How does a small protein grip a surface where charges of both signs crowd around a few nonpolar patches? That is the problem posed by this site on a DUF5680 domain-containing protein. Lysines and acidic residues lie among alanines and a phenylalanine, and any charge a binder covers needs a partner to replace the water it loses. Nothing here is measured in a lab: every structure is modelled, and every effect is judged from the predicted interface.

The target sequence is: MNGSFTPQQLFAFVDKAGKATYAGGGKYEENPERPGFFELVYDKESPWYYRDSYTGHSRSGGQEVVRLNNEPIWWSGYGGGMVEGKENMADQTFDFLKKALSQDEEGFESLRGPHEFTDGDWKYSYNQDGDIVDFYGYEEISYKREKVFWHRAVGGILKHK

The starting binder, an 89-residue minibinder, is: KPLDKKYTAEELERKRKLVAEYNGYKVYALEEKHVALVDEKDGDVIIMTVASLARYIAYMGSNLSPEEREELLEKLRERVKKAVEEQER

The two are predicted to dock like this:
């Protein structure tokens, strides 16, 4: 019982911060902490602080870190991208991914999208073991029933003793 | 790779219905049960679903009593529903 936050508060901040950065027109940092990376920060809800840091495009990897009173309390690591040979579909796939990630599913506090979402020939699927405290997530996108994209993440609360 | 759905604070104020004000944000109704949160300090816009905003208020709205929180959530849901119906005419 580390009394500065609850898992629910952490989830709500992470969810909002993600929507404020990559979904809400967030600006990339001019001076990223890690050279060659693209980084997005949400710091408008002190003492909560969020940084997303990634590199790559059709195949990418990165991490998210949440700080509370400047102490790192949560992180995630992620990676994935287009299936080999499908890189020319990246823009279309990412557009569909954004639609899927904007969906709600009652009773599922997802760190990505719903368990399933279909729009025309596009299908999104996602499974998550665990929750904001300790999770593993895996998602795929198919176009006309052919897998074109995959992505996975892992993360949870940090303890410094 | 930000979404291409771009809204400005000025456009939202002119063309959309204000349905709530919460924690320094003005909240405007959008299609498909989405809302736009406009930060009053700098005009930045966050897009999310009504359900996501409701969950955020429920979990992070510590400045409100349980009763105040429930009242705000009920008003938000009702106003968004009404605004969506009006925009579909």
């Amino acid at each position: 019982m580390n009394g500065s936050f609850t898992p629910q508060q952490l989830f709500a901040f992470v969810d909002k911060a993600g929507k404020a950065t990559y979904a809400g027109g967030g600006k990339y940092e001019e001076n990223p902490e890690r050279p060659g990376f693209f980084e997005l920060v949400y710091d408008k809800e002190s003492p909560w602080y969020y940084r997303d840091s990634y590199t790559g495009h059709s195949r990418s990897g990165g991490q998210e870190v949440v700080r509370l009173n400047n102490e790192p309390i949560w992180w995630s690591g992620y990676g994935g991208g287009m299936v080999e040979g499908k890189e020319n579909m990246a823009d279309q796939t990412f557009d569909f991914l954004k639609k899927a990630l904007s969906q709600d599913e009652e009773g599922f506090e997802s760190l990505r999208g719903p368990h399933e979402f279909t729009d025309g020939d596009w299908k999104y699927s996602y499974n998550q073991d665990g929750d904001i405290v300790d999770f593993y997530g895996y998602e795929e996108i198919s176009y006309k029933r052919e897998k074109v994209f995959w992505h996975r993440a892992v993360g949870g609360i940090l303890k410094h003793k | 790779k930000p979404l291409d759905k771009k809204y400005t604070a000025e456009e939202l104020e002119r063309k959309r219905k204000l349905v709530a004000e919460y924690n320094g944000y003005k909240v405007y109704a959008l299609e498909e049960k989405h809302v736009a949160l406009v930060d009053e300090k700098d005009g930045d816009v966050i897009i999310m679903t009504v359900a996501s905003l409701a969950r955020y208020i429920a979990y992070m709205g510590s400045n409100l009593s349980p009763e105040e929180r429930e009242e705000l959530l009920e008003k938000l849901r009702e106003r968004v529903k009404k605004a969506v119906e009006e925009q579909e005419r």

The binder meets the target mainly through its fourth strand and second helix. Each step edits the binder and is compared with the reference, the best design so far, which at first is the starting one.

What happens when glycine 61 goes to isoleucine? Computed binding drops sharply. The binder's Gly61 sits in a loop just past the second helix with no steady target contact, and with Ile61 the complex can no longer be modelled confidently. Glycine allows backbone angles that a branched residue resists, so the loop's shape may be at stake.

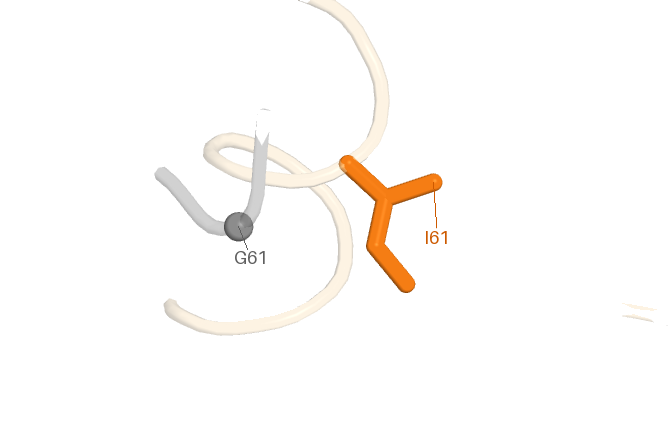
Glycine 61 to isoleucine, with no target residue near enough to draw; in the close-ups, old side chains are gray, new ones orange and target residues blue. In every panel, a dashed line is a polar contact in that particular model; the discussion ignores those that don't recur across predictions.

How does aspartate 42 to glutamate fare? It brings a large predicted loss. Either acid in this binder loop forms a salt bridge with the target's Lys44. Elsewhere, binder Arg55 leaves target Glu109 and pairs with target Asp15. These contacts do not explain so large a fall.

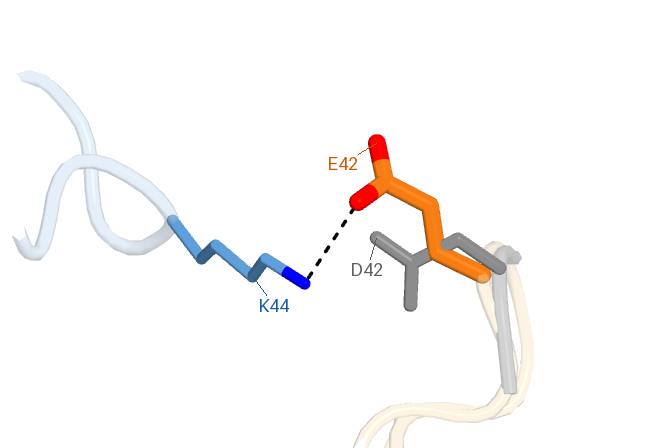
Aspartate 42 to glutamate, beside target Lys44.

What about lysine 1 to arginine with leucine 3 to tyrosine? Predicted affinity is essentially unchanged, and the reference stays. In the binder's opening loop, Lys1 rests on target Tyr54 and makes a backbone hydrogen bond with Tyr28. Arg1 instead pairs with target Asp119 but nears the like charge of Lys99, which may offset the benefit. Position 3 only grazes the target with either residue.

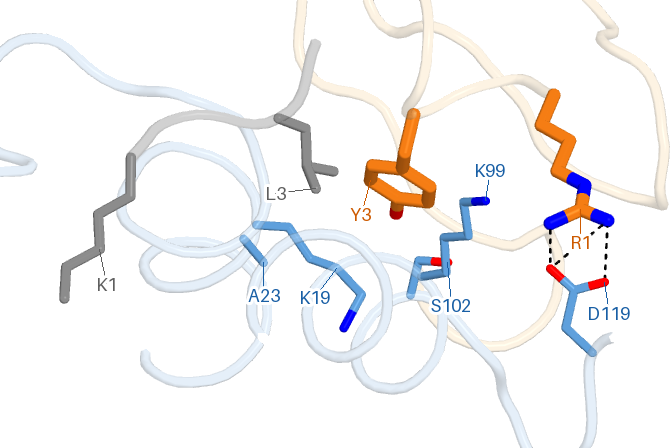
Lysine 1 to arginine and leucine 3 to tyrosine, with the old binder laid onto the new pose, near target Lys99, Ser102 and Asp119.

What comes of proline 2 to alanine with arginine 55 to leucine? The predicted effect is strongly negative. The binder's Pro2 hardly reaches the target, whereas its Arg55, on the second helix, lies against target Phe11 and Glu109. The variant has no reliable placement. Losing a long, positive side chain beside an acid is a plausible cause, though the edits are not separated.

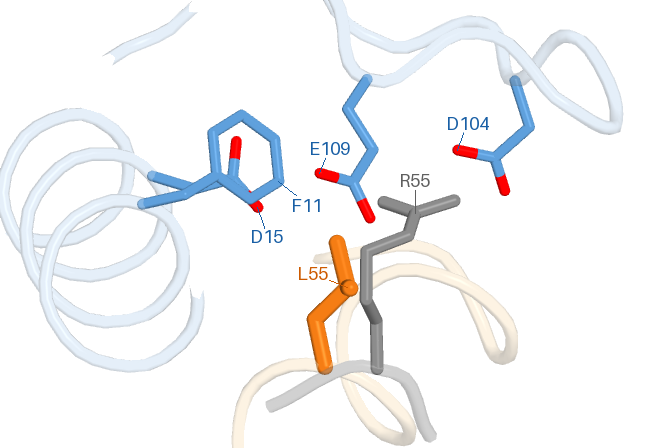
Arginine 55 to leucine, with the variant laid onto the earlier pose, among target Phe11, Asp15, Asp104 and Glu109.

And isoleucine 47 to leucine with arginine 55 to lysine? Computed binding goes down. Binder position 47, on the fourth strand, just brushes target Lys19 either way. Lys55 keeps the charge but gives up the packing on target Phe11 and Glu109, only skimming Ala12. Arginine's flat, broad tip may matter, although the other edit could contribute.

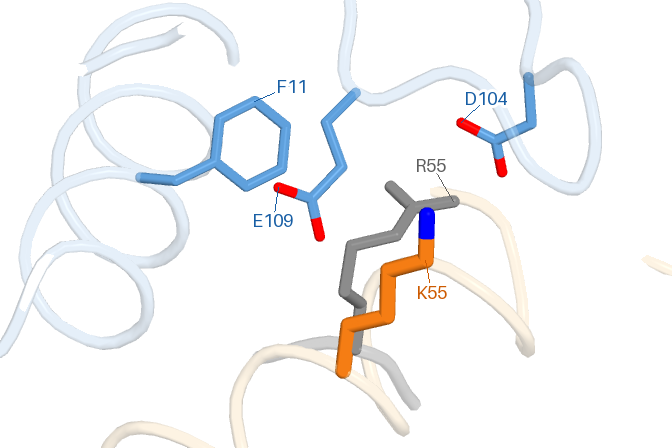
Arginine 55 to lysine, with target Phe11, Asp104 and Glu109.

What does lysine 1 to alanine do alongside leucine 3 to tyrosine? The predicted effect is neutral, so neither edit is kept. The binder's Ala1 has no steady hold on the target, while its Tyr3 settles against target Lys99 and Ser102. This end of the binder seems to rearrange at little cost.

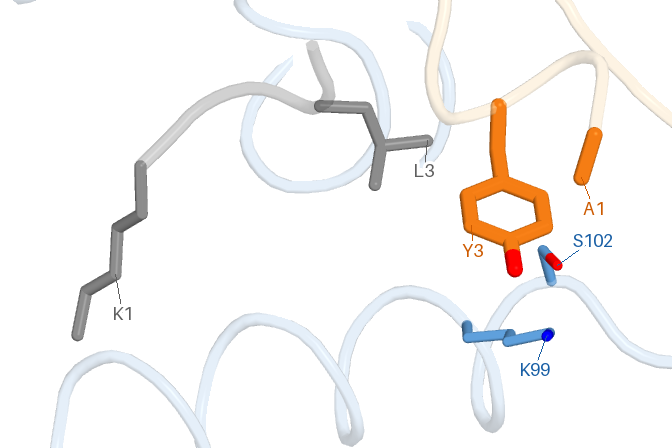
Lysine 1 to alanine and leucine 3 to tyrosine, with the old binder laid onto the new pose, by target Lys99 and Ser102.

What follows from alanine 51 to tyrosine? Predicted affinity increases, and this becomes the reference. On the binder's second helix, Ala51 touches only target Asp104. Tyr51 also covers target Glu106 and hydrogen bonds to the backbone of Gly107. Binder Arg55 pairs with target Asp15, while binder Ser52 loses its bond to Asp104. The larger side chain probably helps by covering more of the acidic loop.

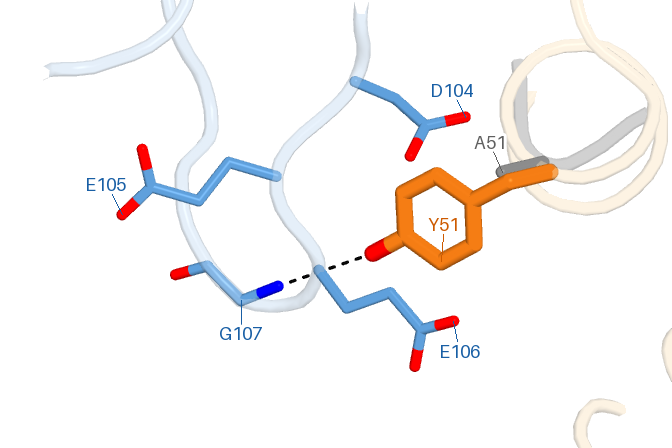
Alanine 51 to tyrosine, against the target loop from Asp104 to Gly107.

How do aspartate 39 to valine and serine 52 to tyrosine fare together? Computed binding falls steeply, and the model cannot place the binder with confidence. Valine on the binder's third strand cannot replace the salt bridge from Asp39 to target Lys44. On the second helix, a ring may be too bulky where Ser52 lightly meets target Asp15 and Lys19. Either could be responsible.

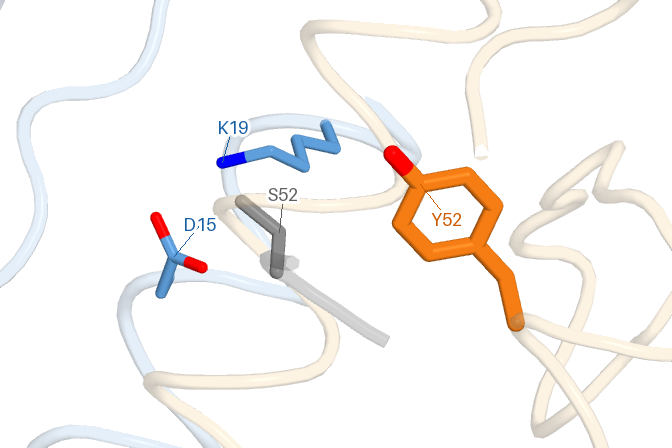
Serine 52 to tyrosine, with the variant laid onto the earlier pose, near target Asp15 and Lys19.

What is the effect of tyrosine 56 to phenylalanine? The result is a large predicted loss. The binder's Tyr56, on the second helix, lies on target Ala12 and Lys16 and hydrogen bonds to Lys16 and Glu45. Phe56 yields no dependable complex. Since only the hydroxyl is removed, that group is probably what suits the ring to these charged neighbours.

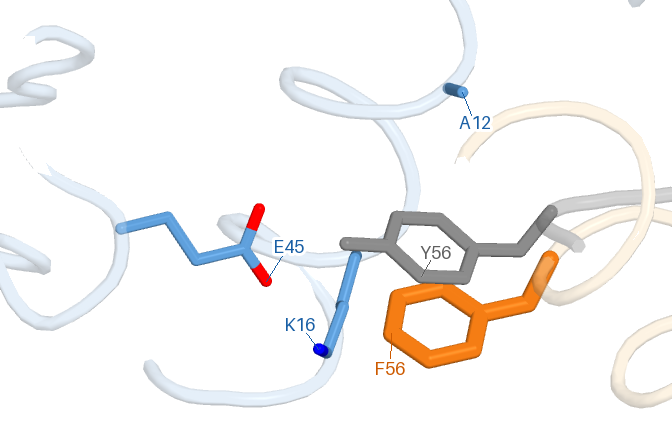
Tyrosine 56 to phenylalanine, with the variant laid onto the earlier pose, among target Ala12, Lys16 and Glu45.

What about glutamate 31 to aspartate with tyrosine 51 to leucine? Computed binding holds about level, and Tyr51 stays in the reference. Binder position 31, on the second strand, has no steady target contact in either form. Leu51 still covers target Asp104 and Glu106 but lacks the bond to Gly107, suggesting that bulk matters more here than the hydrogen bond.

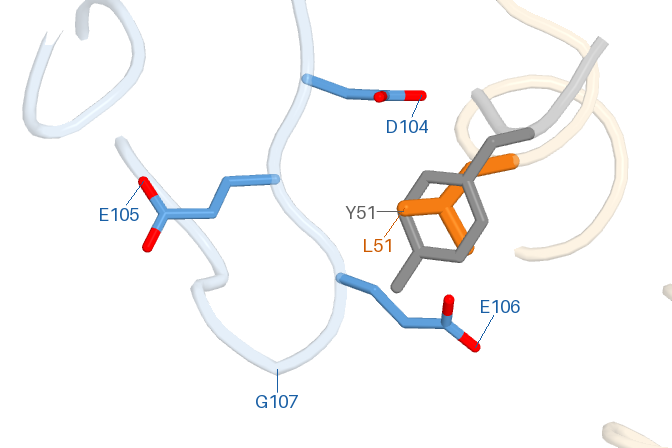
Tyrosine 51 to leucine, beside the target loop from Asp104 to Gly107.

Where do threonine 49 to asparagine and tyrosine 56 to glutamine lead? Predicted affinity decreases greatly, and the binder's position becomes uncertain. Its Thr49, on the fourth strand, both touches and hydrogen bonds to target Asp104. Both replacements can form hydrogen bonds, but asparagine has a different shape and glutamine lacks the ring that lies on target Ala12 and Lys16. The loss cannot be assigned to one edit.

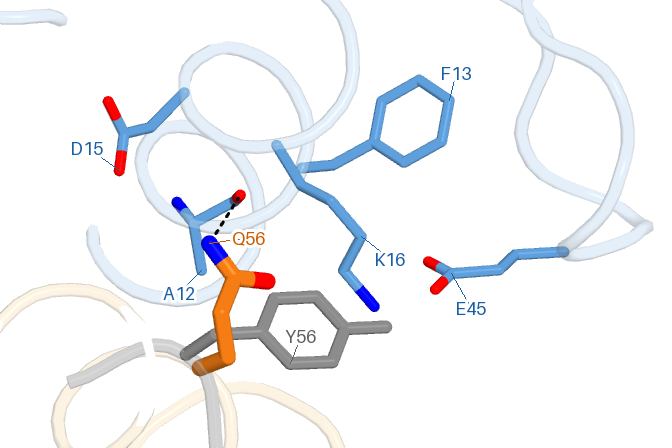
Tyrosine 56 to glutamine, with target Ala12, Asp15, Lys16 and Glu45.

How does tyrosine 59 to threonine turn out? Its predicted effect is heavily negative. The binder's Tyr59, on the second helix, spans target Gln8, Phe11, Ala12 and Glu109 and hydrogen bonds to Glu109. Thr59 reaches only Gln8, and binder Tyr56 slips off Ala12. Threonine has a hydroxyl but seems too short to cover the patch.

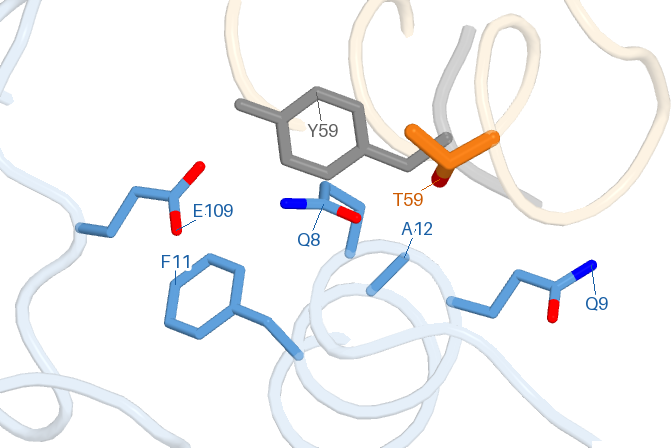
Tyrosine 59 to threonine, facing target Gln8, Phe11, Ala12 and Glu109.

What results from isoleucine 46 to threonine with arginine 55 to glutamine? Computed binding goes far down. On the binder's fourth strand, Thr46 keeps contact with target Lys19 and Ala20 but loses Lys16. Gln55 forfeits the salt bridge to target Asp15 and only brushes Phe11, and binder Tyr56 loses its hydrogen bond to Lys16. Less nonpolar surface and a missing charge may both count.

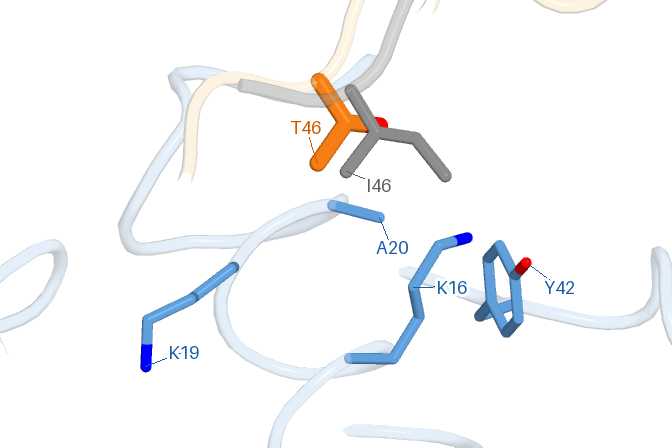
Isoleucine 46 to threonine, near target Lys16, Lys19, Ala20 and Tyr42.

What happens with methionine 60 to glutamate and glutamine 87 to methionine? There is a predicted gain, and both edits enter the reference. The binder's Met60, on the second helix, rests on target Gln9, Ala12 and Phe13. Glu60 instead forms a salt bridge with target Lys16, despite the like charge of Glu45 nearby, and binder Tyr22 also engages Lys16. Position 87, on the third helix, has no steady target contact, so the salt bridge is the likelier cause, though it is not tested alone.

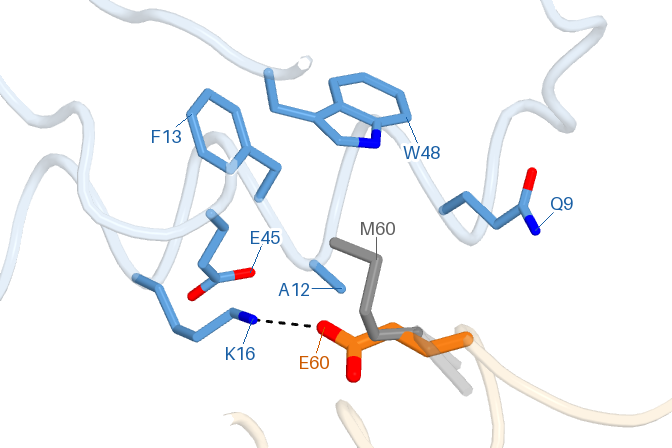
Methionine 60 to glutamate, among target Gln9, Ala12, Phe13, Lys16 and Glu45.

And valine 19 to isoleucine with tyrosine 25 to phenylalanine? The predicted effect is positive, and the reference takes both. Binder position 19, on the first strand, stays clear of the target. On the second strand, Phe25 gives up the hydrogen bond to target Tyr42 but still lies against Lys44, and binder Asn23 gains a bond to target Glu45. The hydroxyl appears dispensable here, but the contacts do not settle which edit helps.

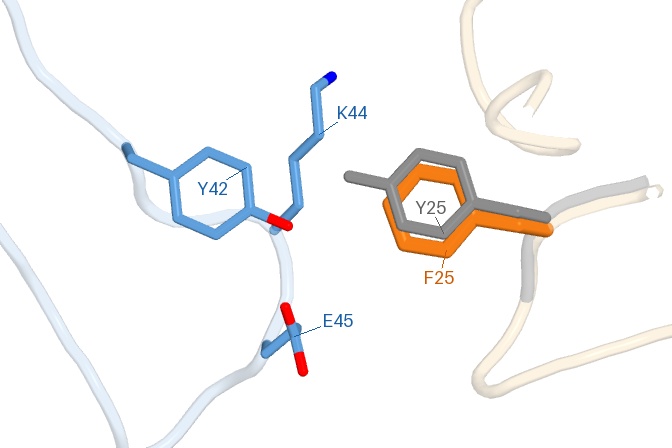
Tyrosine 25 to phenylalanine, with target Tyr42, Lys44 and Glu45.

What do tyrosine 51 to leucine and glutamate 60 to alanine do together? Predicted affinity plunges, leaving no trustworthy arrangement of the pair. Leucine cannot bond to target Gly107, and alanine cannot pair with target Lys16. Because Leu51 is tolerated in an earlier design, suspicion falls on Ala60, which offers neither glutamate's charge nor methionine's bulk. The edits could also compound each other.

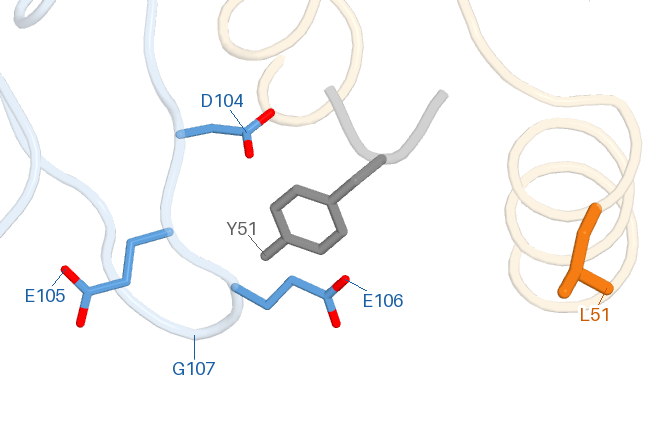
Tyrosine 51 to leucine, with the variant laid onto the earlier pose, at the target loop from Asp104 to Gly107.

How does arginine 55 to tyrosine fare? The predicted loss is large. The binder's Arg55 now leans on target Phe11 and hydrogen bonds to the backbone of Phe108, whereas Tyr55 gives no convincing complex. A stiff, neutral ring probably cannot match arginine's reach and charge among the surrounding acids.

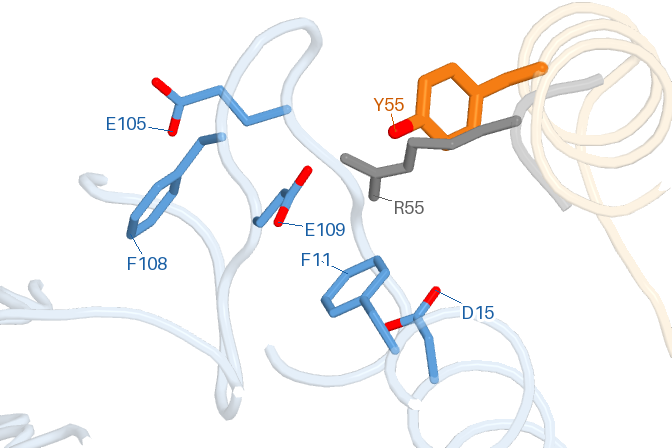
Arginine 55 to tyrosine, with the variant laid onto the earlier pose, among target Phe11, Asp15, Phe108 and Glu109.

The best design overall carries Ile19, Phe25, Tyr51, Glu60 and Met87. It has a confidently modelled interface and a large predicted gain over the start.

Its sequence is: KPLDKKYTAEELERKRKLIAEYNGFKVYALEEKHVALVDEKDGDVIIMTVYSLARYIAYEGSNLSPEEREELLEKLRERVKKAVEEMER

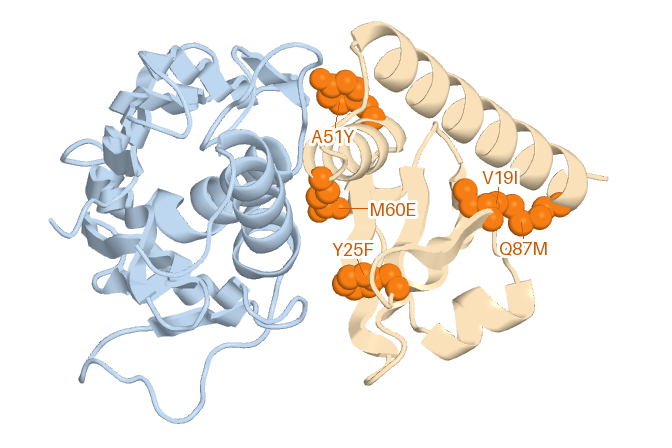
The final complex, with the target pale blue, the binder pale orange and the side chains that differ from the start as orange spheres.

So what does this target want? The predictions favor a binder whose second helix combines broad side chains with polar tips. Tyr56 and Tyr59 cover the target helix around Ala12 while bonding to nearby acids, and Arg55 lies on target Phe11. Position 51 does best with a large residue, tyrosine or perhaps leucine, over target Asp104 and Glu106.

Around that core, the favored design sets Glu60 against target Lys16 and gathers Asp39, Asp42, Asp44 and Phe25 around target Lys44. Its Ile46 covers target Lys19 and Ala20, and its Thr49 and Ser52 bond to target Asp104. Support for most of these comes from paired edits or modelled contacts alone.

The predictions argue against replacing the binder's Arg55, removing the hydroxyl of Tyr56, shrinking Tyr59, lengthening Asp42 or putting a bulky, branched residue in place of Gly61. Binder positions 1 and 3 appear to leave room for choice.